# A nanobody against a Bacteroidota glutathione peroxidase

The target is a glutathione peroxidase from Bacteroidota, a member of an enzyme family known for reducing peroxides. The site spans two helical segments and an adjoining loop, with acidic side chains surrounding a hydrophobic patch.

Target sequence: MSIYDFQIESLEGEKIDFSKYKGKKLLIVNTASECGYTPQYADLQELHENFGDQIEILGFPANNFGGQEPGSNQEIAQFCEKNYGVSFQMFAKINAIGPKQHPLYKLLKEKTGKEPNWNFCKYLVSEDGEEISFYPSSVNPGEIAEKL

Starting nanobody: QVQLVESGGGLVQAGGSLRLSCAVSGRTKGVGIVGWFRQAPGKEREFVAGIHVARGTTYVADSAKGRFTISRDNAKNSVYLQMDSLKPEDTALYYCAAIKLFRRDDPSTPEAYDYWGQGTQVTVSS

Predicted structure:
């Protein structure tokens, strides 16, 4: 199964076909609105604004860690826009771990041997989808930008 | 790294205009803000204007408002300071400077800036 075979609902309800991401690096991030790491949204937005020709940022809200994403998809969308001006792709809330783990996160775990243990963990996917690196919450988006 | 090269300075009569250019080279995608500072002999460096490269947001010191305009041309990796209605008090060495991406410092403080140019002299005669 390829990461490009997925069709996943956006935060606004549109189905996003992942085949459009072929040829760009992907940064897949599980997010939350009420976390000490939530200010990383500002850095993700700066990464998007300055490196968007090389890397696509894909944000996945998840309430699995500390209950720190309790809101509806509509509330999350309003939070992201109002507080951080987020313009990179956000998706409908999912489970990043557990029995109801989203198939994308199951695939990422299978390919890396790693799954999120907290909010703002990141998977960096190569342009052809063959290499995937995992980064914990404490690795800031600016550190990832240095690898580009 | 990032290199900054200023140009466009010179001698101009009071009331005249000059346009300063700042050419940005090296790792240009790592630059968040470009700013202009000036330093007259015996004085501290003074913020003049700054621009967020990606967003285009500008910051202009009170002493320059209404007279100086900062702009960018991202295709040329250049930032410009248009200086109109020049006064003898504007005589100074003008520096271009840059703040890295992912910084949250006040763009009006010289300590926020990671990279500095060599400066270009502006002399306004009375």
């Amino acid at each position: 199964m390829s990461i490009y075979d997925f069709q996943i609902e956006s935060l606004e309800g549109e189905k996003i076909d992942f085949s459009k991401y072929k040829g760009k690096k992907l940064l897949i991030v599980n997010t939350a609105s009420e976390c000490g790491y939530t200010p990383q949204y500002a850095d993700l937005q700066e990464l998007h604004e300055n490196f968007g020709d090389q890397i696509e940022i894909l944000g996945f809200p998840a309430n699995n860690f500390g209950g720190q994403e309790p809101g509806s998809n509509q509330e999350i969308a309003q939070f992201c826009e109002k507080n951080y001006g987020v313009s990179f792709q956000m998706f409908a809330k999912i489970n990043a771990i557990g029995p109801k783990q989203h198939p994308l996160y199951k695939l990422l775990k299978e390919k890396t041997g790693k799954e999120p243990n907290w909010n703002f963990c990141k998977y960096l996917v190569s342009e052809d989808g063959e290499e995937i690196s995992f980064y914990p919450s404490s690795v800031n988006p600016g550190e990832i930008a240095e690898k580009l | 790294q990032v290199q900054l090269v200023e140009s466009g300075g010179g001698l101009v009569q009071a009331g005249g205009s000059l346009r300063l250019s700042c050419a940005v080279s090296g790792r240009t995608k790592g630059v968040g803000i470009v700013g202009w500072f000036r330093q007259a002999p015996g004085k501290e460096r003074e913020f003049v204007a700054g621009i967020h490269v990606a967003r285009g947001t500008t910051y202009v010191a009170d002493s320059a408002k209404g007279r100086f305009t900062i702009s960018r041309d991202n295709a040329k990796n250049s930032v410009y300071l248009q200086m109109d209605s020049l006064k003898p008090e504007d005589t100074a060495l003008y520096y271009c400077a840059a703040i890295k991406l992912f910084r949250r410092d006040d763009p009006s403080t010289p300590e926020a800036y990671d990279y500095w140019g060599q400066g270009t002299q502006v002399t306004v005669s009375s």

Residues are numbered sequentially along each chain, without an antibody numbering scheme. Nothing here has been measured: all structures and effects on binding are computed.

Initially, the binder's CDR3 lays Leu101 and Phe102 across both helices, while its Arg104 forms salt bridges with target Asp43 and Glu46. In CDR2, Arg55 pairs with target Glu49. In CDR1, Arg27 hydrogen-bonds to the backbone of target Ala145, and Lys29 meets target Phe51 and Asp53. Each round mutates the incumbent, the best design so far.

## CDR3 and CDR2 along the acidic helix

Round 1 makes F102Y in CDR3, which is predicted to weaken binding greatly. Binder Phe102 rests against target Asp43, Glu46, Leu47, Gly142 and Ala145, and its backbone hydrogen-bonds to Glu46. With tyrosine, the nanobody cannot be placed reliably. The added hydroxyl may lack room or a hydrogen-bonding partner between the helices.

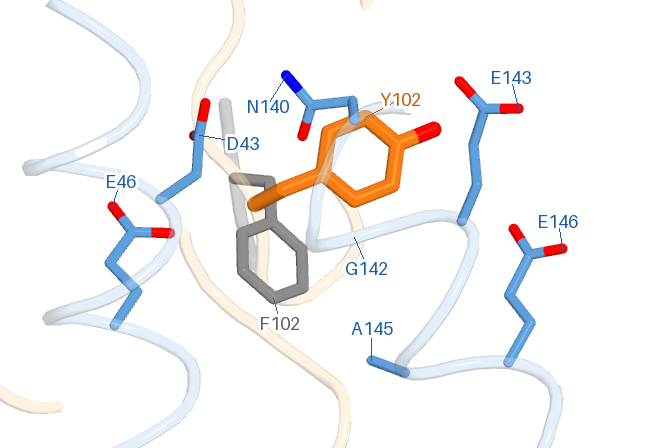
F102Y, with the old side chain gray, the new one orange and target residues, including Asp43, Glu46 and Ala145, blue. In every panel, a dashed line is a polar contact in that particular model; only those that persist from model to model count as bonds in the text.

Round 2 tries R55F in CDR2, and the modelled interface deteriorates sharply. Binder Arg55 both lies against target Glu49 and balances its charge. Phenylalanine offers that carboxylate no polar partner, which may be why no dependable pose emerges.

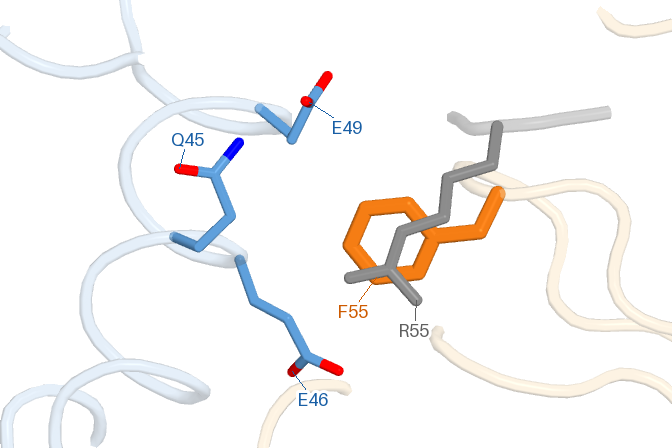
R55F beside target Gln45, Glu46 and Glu49.

With R55Y, round 3 is expected to give a stronger binder. Tyr55 gives up the salt bridge but still leans on target Glu49, and hydrogen-bonds to both Glu49 and Asn50. Binder Phe102 also gains contact with target Phe51. Only a hydroxyl separates this variant from the previous one, suggesting that a polar tip matters here. It becomes the incumbent.

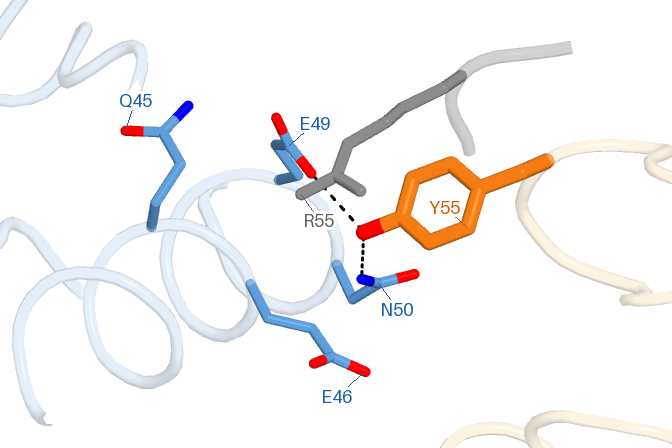
R55Y near target Glu46, Glu49 and Asn50.

Round 4 combines F102L and R104H in CDR3, and is predicted to weaken binding severely. Leucine removes the ring between the helices, while histidine, shorter than arginine and mostly neutral, is poorly suited to the salt bridges with target Asp43 and Glu46. The pose becomes uncertain, and either mutation could be responsible.

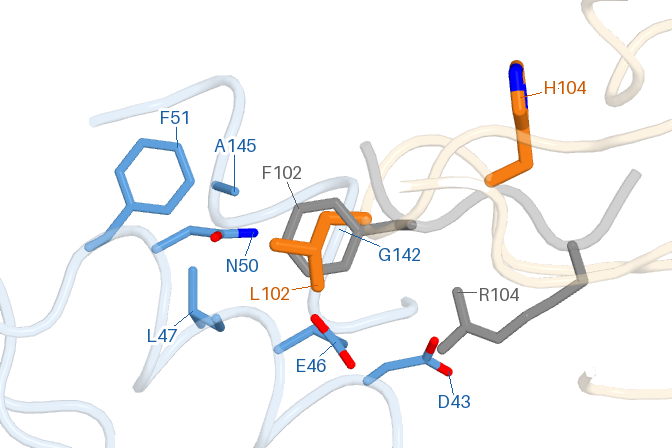
F102L and R104H with target Asp43, Glu46, Leu47 and Phe51.

In round 5, Y55F and F102Y yield what is expected to be a much weaker binder. One removes the hydroxyl serving target Glu49 and Asn50; the other adds one beside the hydrophobic patch. No trustworthy pose results, as when binder Phe55 and Tyr102 appear separately.

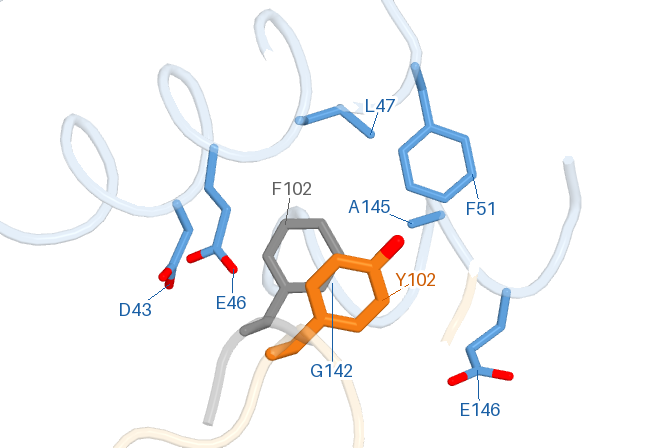
F102Y laid onto the earlier design's pose, near target Leu47, Phe51 and Ala145.

Round 6 pairs R27K in CDR1 with F102W, and the modelled interface deteriorates badly. Lysine keeps the charge but shortens the side chain that hydrogen-bonds to the backbone of target Ala145. Tryptophan may be too bulky for the space Phe102 fills. Without a reliable pose or separate variants, the cause stays open.

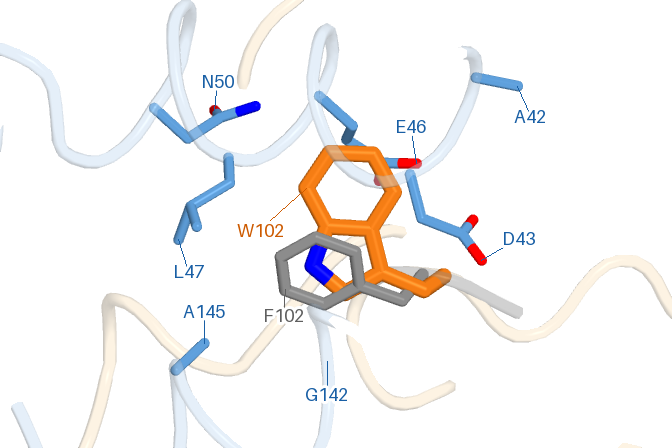
F102W laid onto the earlier design's pose, among target Asp43, Glu46 and Leu47.

Y55N, in round 7, is predicted to weaken binding. Asparagine is polar but apparently too short: it only grazes target Glu49, and both of tyrosine's hydrogen bonds disappear. Binder Ala54 picks up contact with Glu49, but Leu101 loses target Glu46 and Phe102 loses target Phe51.

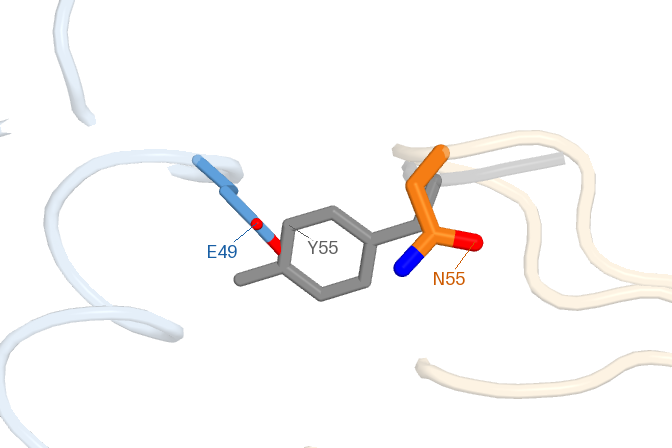
Y55N beside target Glu49, with the old binder laid onto the new pose.

Round 8 introduces F102H and R104N, giving an expected binder far weaker than the incumbent. Histidine puts a smaller, more polar ring by target Leu47, and asparagine cannot form salt bridges with Asp43 and Glu46. The complex has no well-defined arrangement, and the two effects cannot be separated. The round 3 design remains the incumbent.

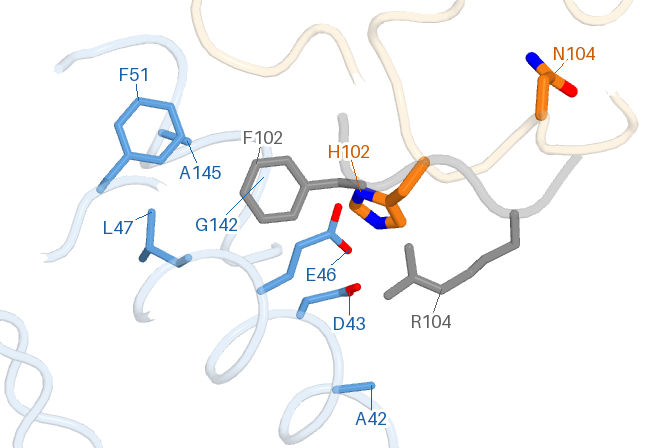
F102H and R104N laid onto the earlier design's pose, near target Asp43, Glu46 and Leu47.

## CDR1 and CDR2 around the target's Phe51 and Glu49

Round 9 makes G30F in CDR1 and H52K in CDR2, and the modelled interface improves. Neither original residue touches the target consistently. Phe30 now settles against target Phe51, Ala145 and Glu146, whereas Lys52 only brushes Glu46 and Glu49. Binder Lys29 and Val31 gain backbone hydrogen bonds with target Asn50.

In exchange, binder Arg27 and Tyr55 lose their hydrogen bonds to target Ala145 and Asn50, respectively, and Phe102 leaves Phe51. The new ring looks important, but this round alone cannot divide the credit. Both mutations are carried forward.

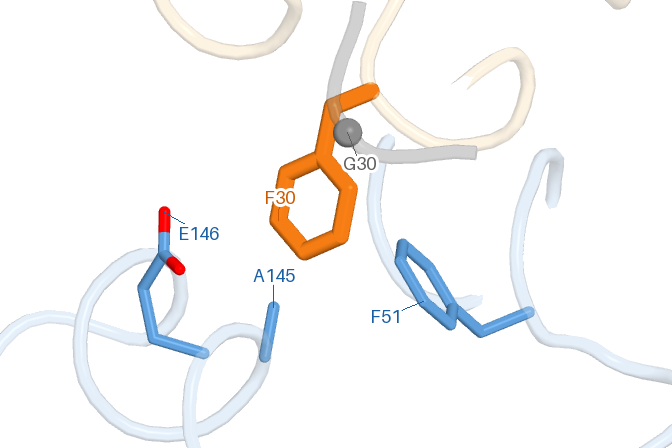
G30F with target Phe51, Ala145 and Glu146.

Round 10 tests F30M, which is expected to be a weaker binder. Methionine keeps contact with target Phe51 but not Ala145 or Glu146, suggesting that a flat ring spans this patch better than a flexible chain. Binder Arg27 regains its bond to Ala145 and Lys100 pairs with Glu146, while Arg104 loses packing against target Ala42 and Glu46.

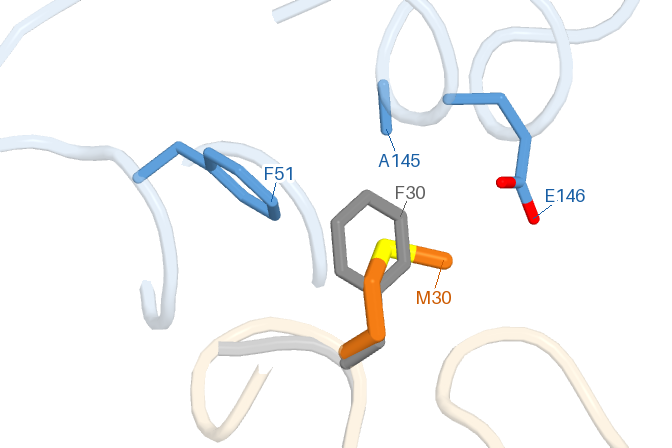
F30M beside target Phe51, Ala145 and Glu146.

T58I, in round 11, leaves predicted binding essentially unchanged. Neither threonine nor isoleucine at this CDR2 position makes lasting contact with the target, and binder Arg104's loss of packing on target Glu46 has no evident cost. The incumbent keeps Thr58.

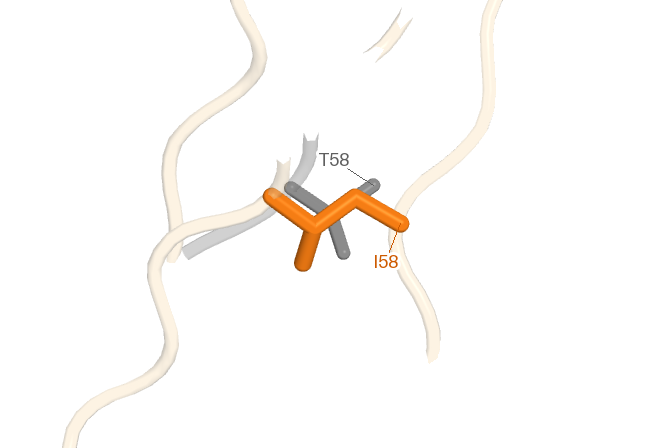
T58I, with no target residue close enough to draw.

Round 12 brings T28I in CDR1 together with Y55R, and is predicted to strengthen binding. Binder position 28 has no persistent target contact before or after. Tyr55, by now only packing against target Glu49, gives way to an arginine that restores the salt bridge. This need not contradict round 3, since tyrosine has lost the hydrogen bonds it made there, though an indirect effect of Ile28 is also possible. The new incumbent carries both mutations.

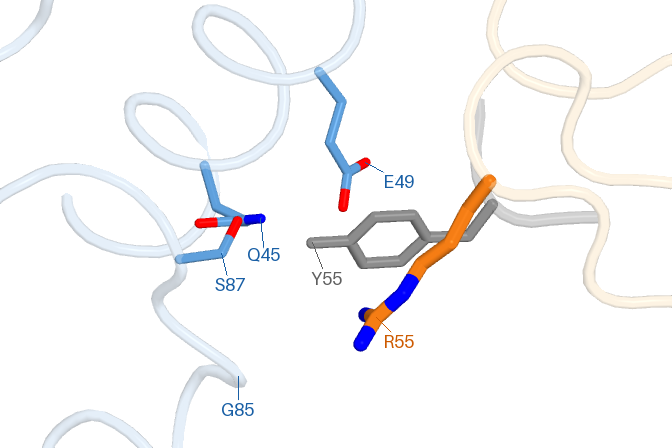
Y55R near target Gln45, Glu49, Gly85 and Ser87.

With F30A in round 13, the modelled interface deteriorates greatly. Alanine loses the ring's contacts with target Phe51, Ala145 and Glu146. Also gone are the bonds from the backbones of binder Lys29 and Val31 to target Asn50, and a salt bridge that the incumbent's Arg27 makes with Glu146. Phe30 thus appears to hold the surrounding loop in place as well as cover the patch.

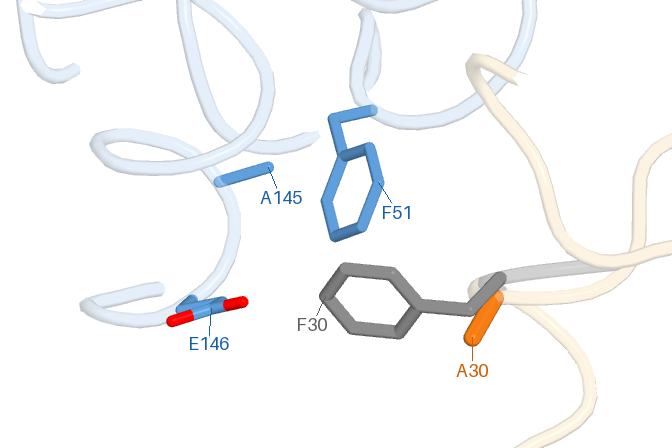
F30A with target Phe51, Ala145 and Glu146.

Round 14 makes A54L in CDR2, and the variant is expected to be a weaker binder. Leucine touches target Glu49 just as alanine does, but binder Lys29 and Val31 lose their hydrogen bonds with target Asn50. The extra bulk may nudge CDR1 out of position. Ala54 stays.

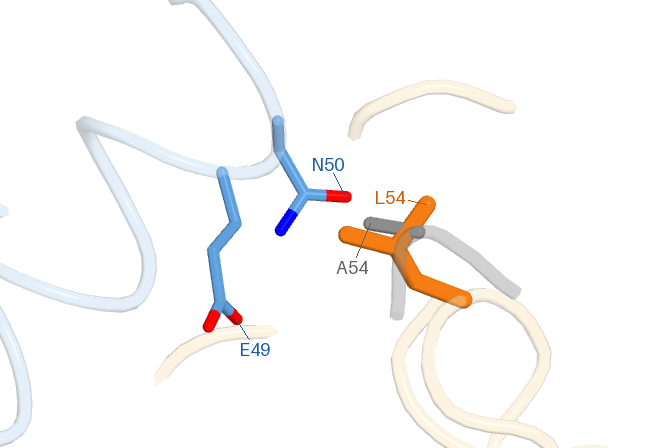
A54L beside target Glu49 and Asn50.

## CDR1 together with CDR3

Round 15 combines V31A and F102Y, which are predicted to weaken binding drastically. Binder Val31 bonds to target Asn50 through its backbone, something alanine could in principle retain, but no credible pose is found. Tyr102 has this effect alone in round 1, so little can be learned about Ala31.

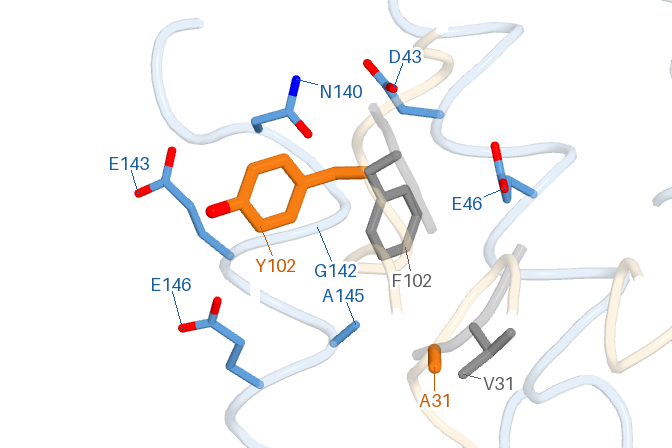
V31A and F102Y, with target Asp43, Glu46, Gly142 and Ala145.

In round 16, R27E and F102I make the modelled interface deteriorate steeply. Glutamate replaces the binder's salt bridge to target Glu146 with a like charge, and branched isoleucine replaces the flat ring against Leu47, Gly142 and Ala145. The nanobody's placement is unresolved, and either change could explain it.

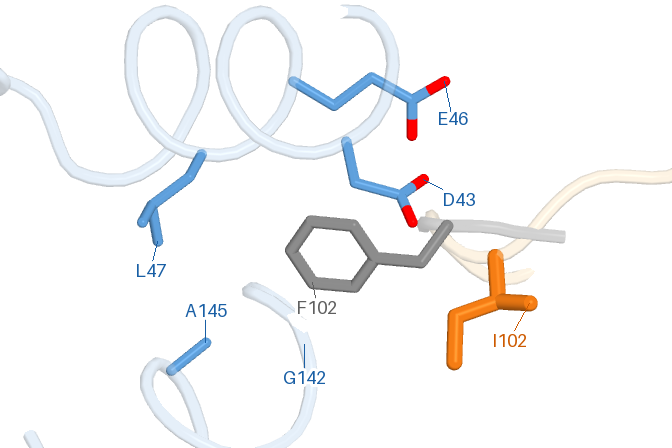
F102I laid onto the earlier design's pose, among target Leu47, Gly142 and Ala145.

## The whole interface

The best design is that of round 12, carrying T28I, G30F and H52K, with position 55 back at arginine. It is expected to be a much stronger binder than the starting nanobody, although its modelled interface is only moderately certain.

Final nanobody: QVQLVESGGGLVQAGGSLRLSCAVSGRIKFVGIVGWFRQAPGKEREFVAGIKVARGTTYVADSAKGRFTISRDNAKNSVYLQMDSLKPEDTALYYCAAIKLFRRDDPSTPEAYDYWGQGTQVTVSS

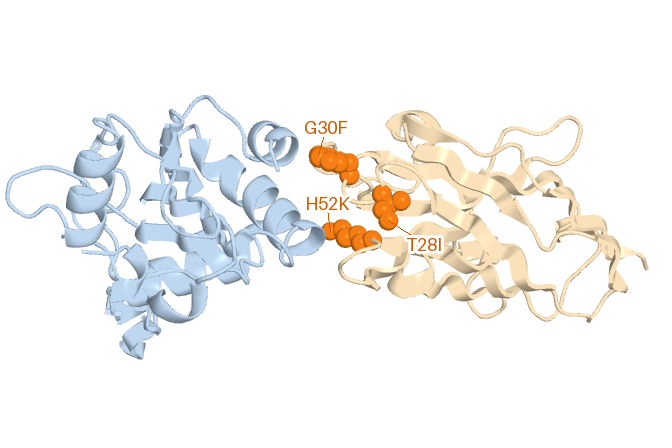
The final complex, with the target pale blue, the binder pale orange and side chains that differ from the start as orange spheres.

The predictions favor two binder phenylalanines on the target's hydrophobic patch: Phe102 by Leu47, Gly142 and Ala145, and Phe30 across Phe51, Ala145 and Glu146, with binder Leu101 also covering Phe51. Every variant replacing either ring fares worse, although at position 102 only tyrosine is tested alone.

Around this core, the favored design answers acidic residues with positive ones: binder Arg27 meets target Glu146, Lys29 meets Asp53, and Arg55 meets Glu49. The backbones of binder Lys29 and Val31 secure target Asn50. Position 55 appears to need both reach and a polar end, as arginine or tyrosine provides, while position 54 does better with alanine than leucine. The predictions advise against a hydroxyl on the ring at 102, methionine or alanine at 30, phenylalanine or asparagine at 55, and added bulk that disturbs the bonds between CDR1 and Asn50.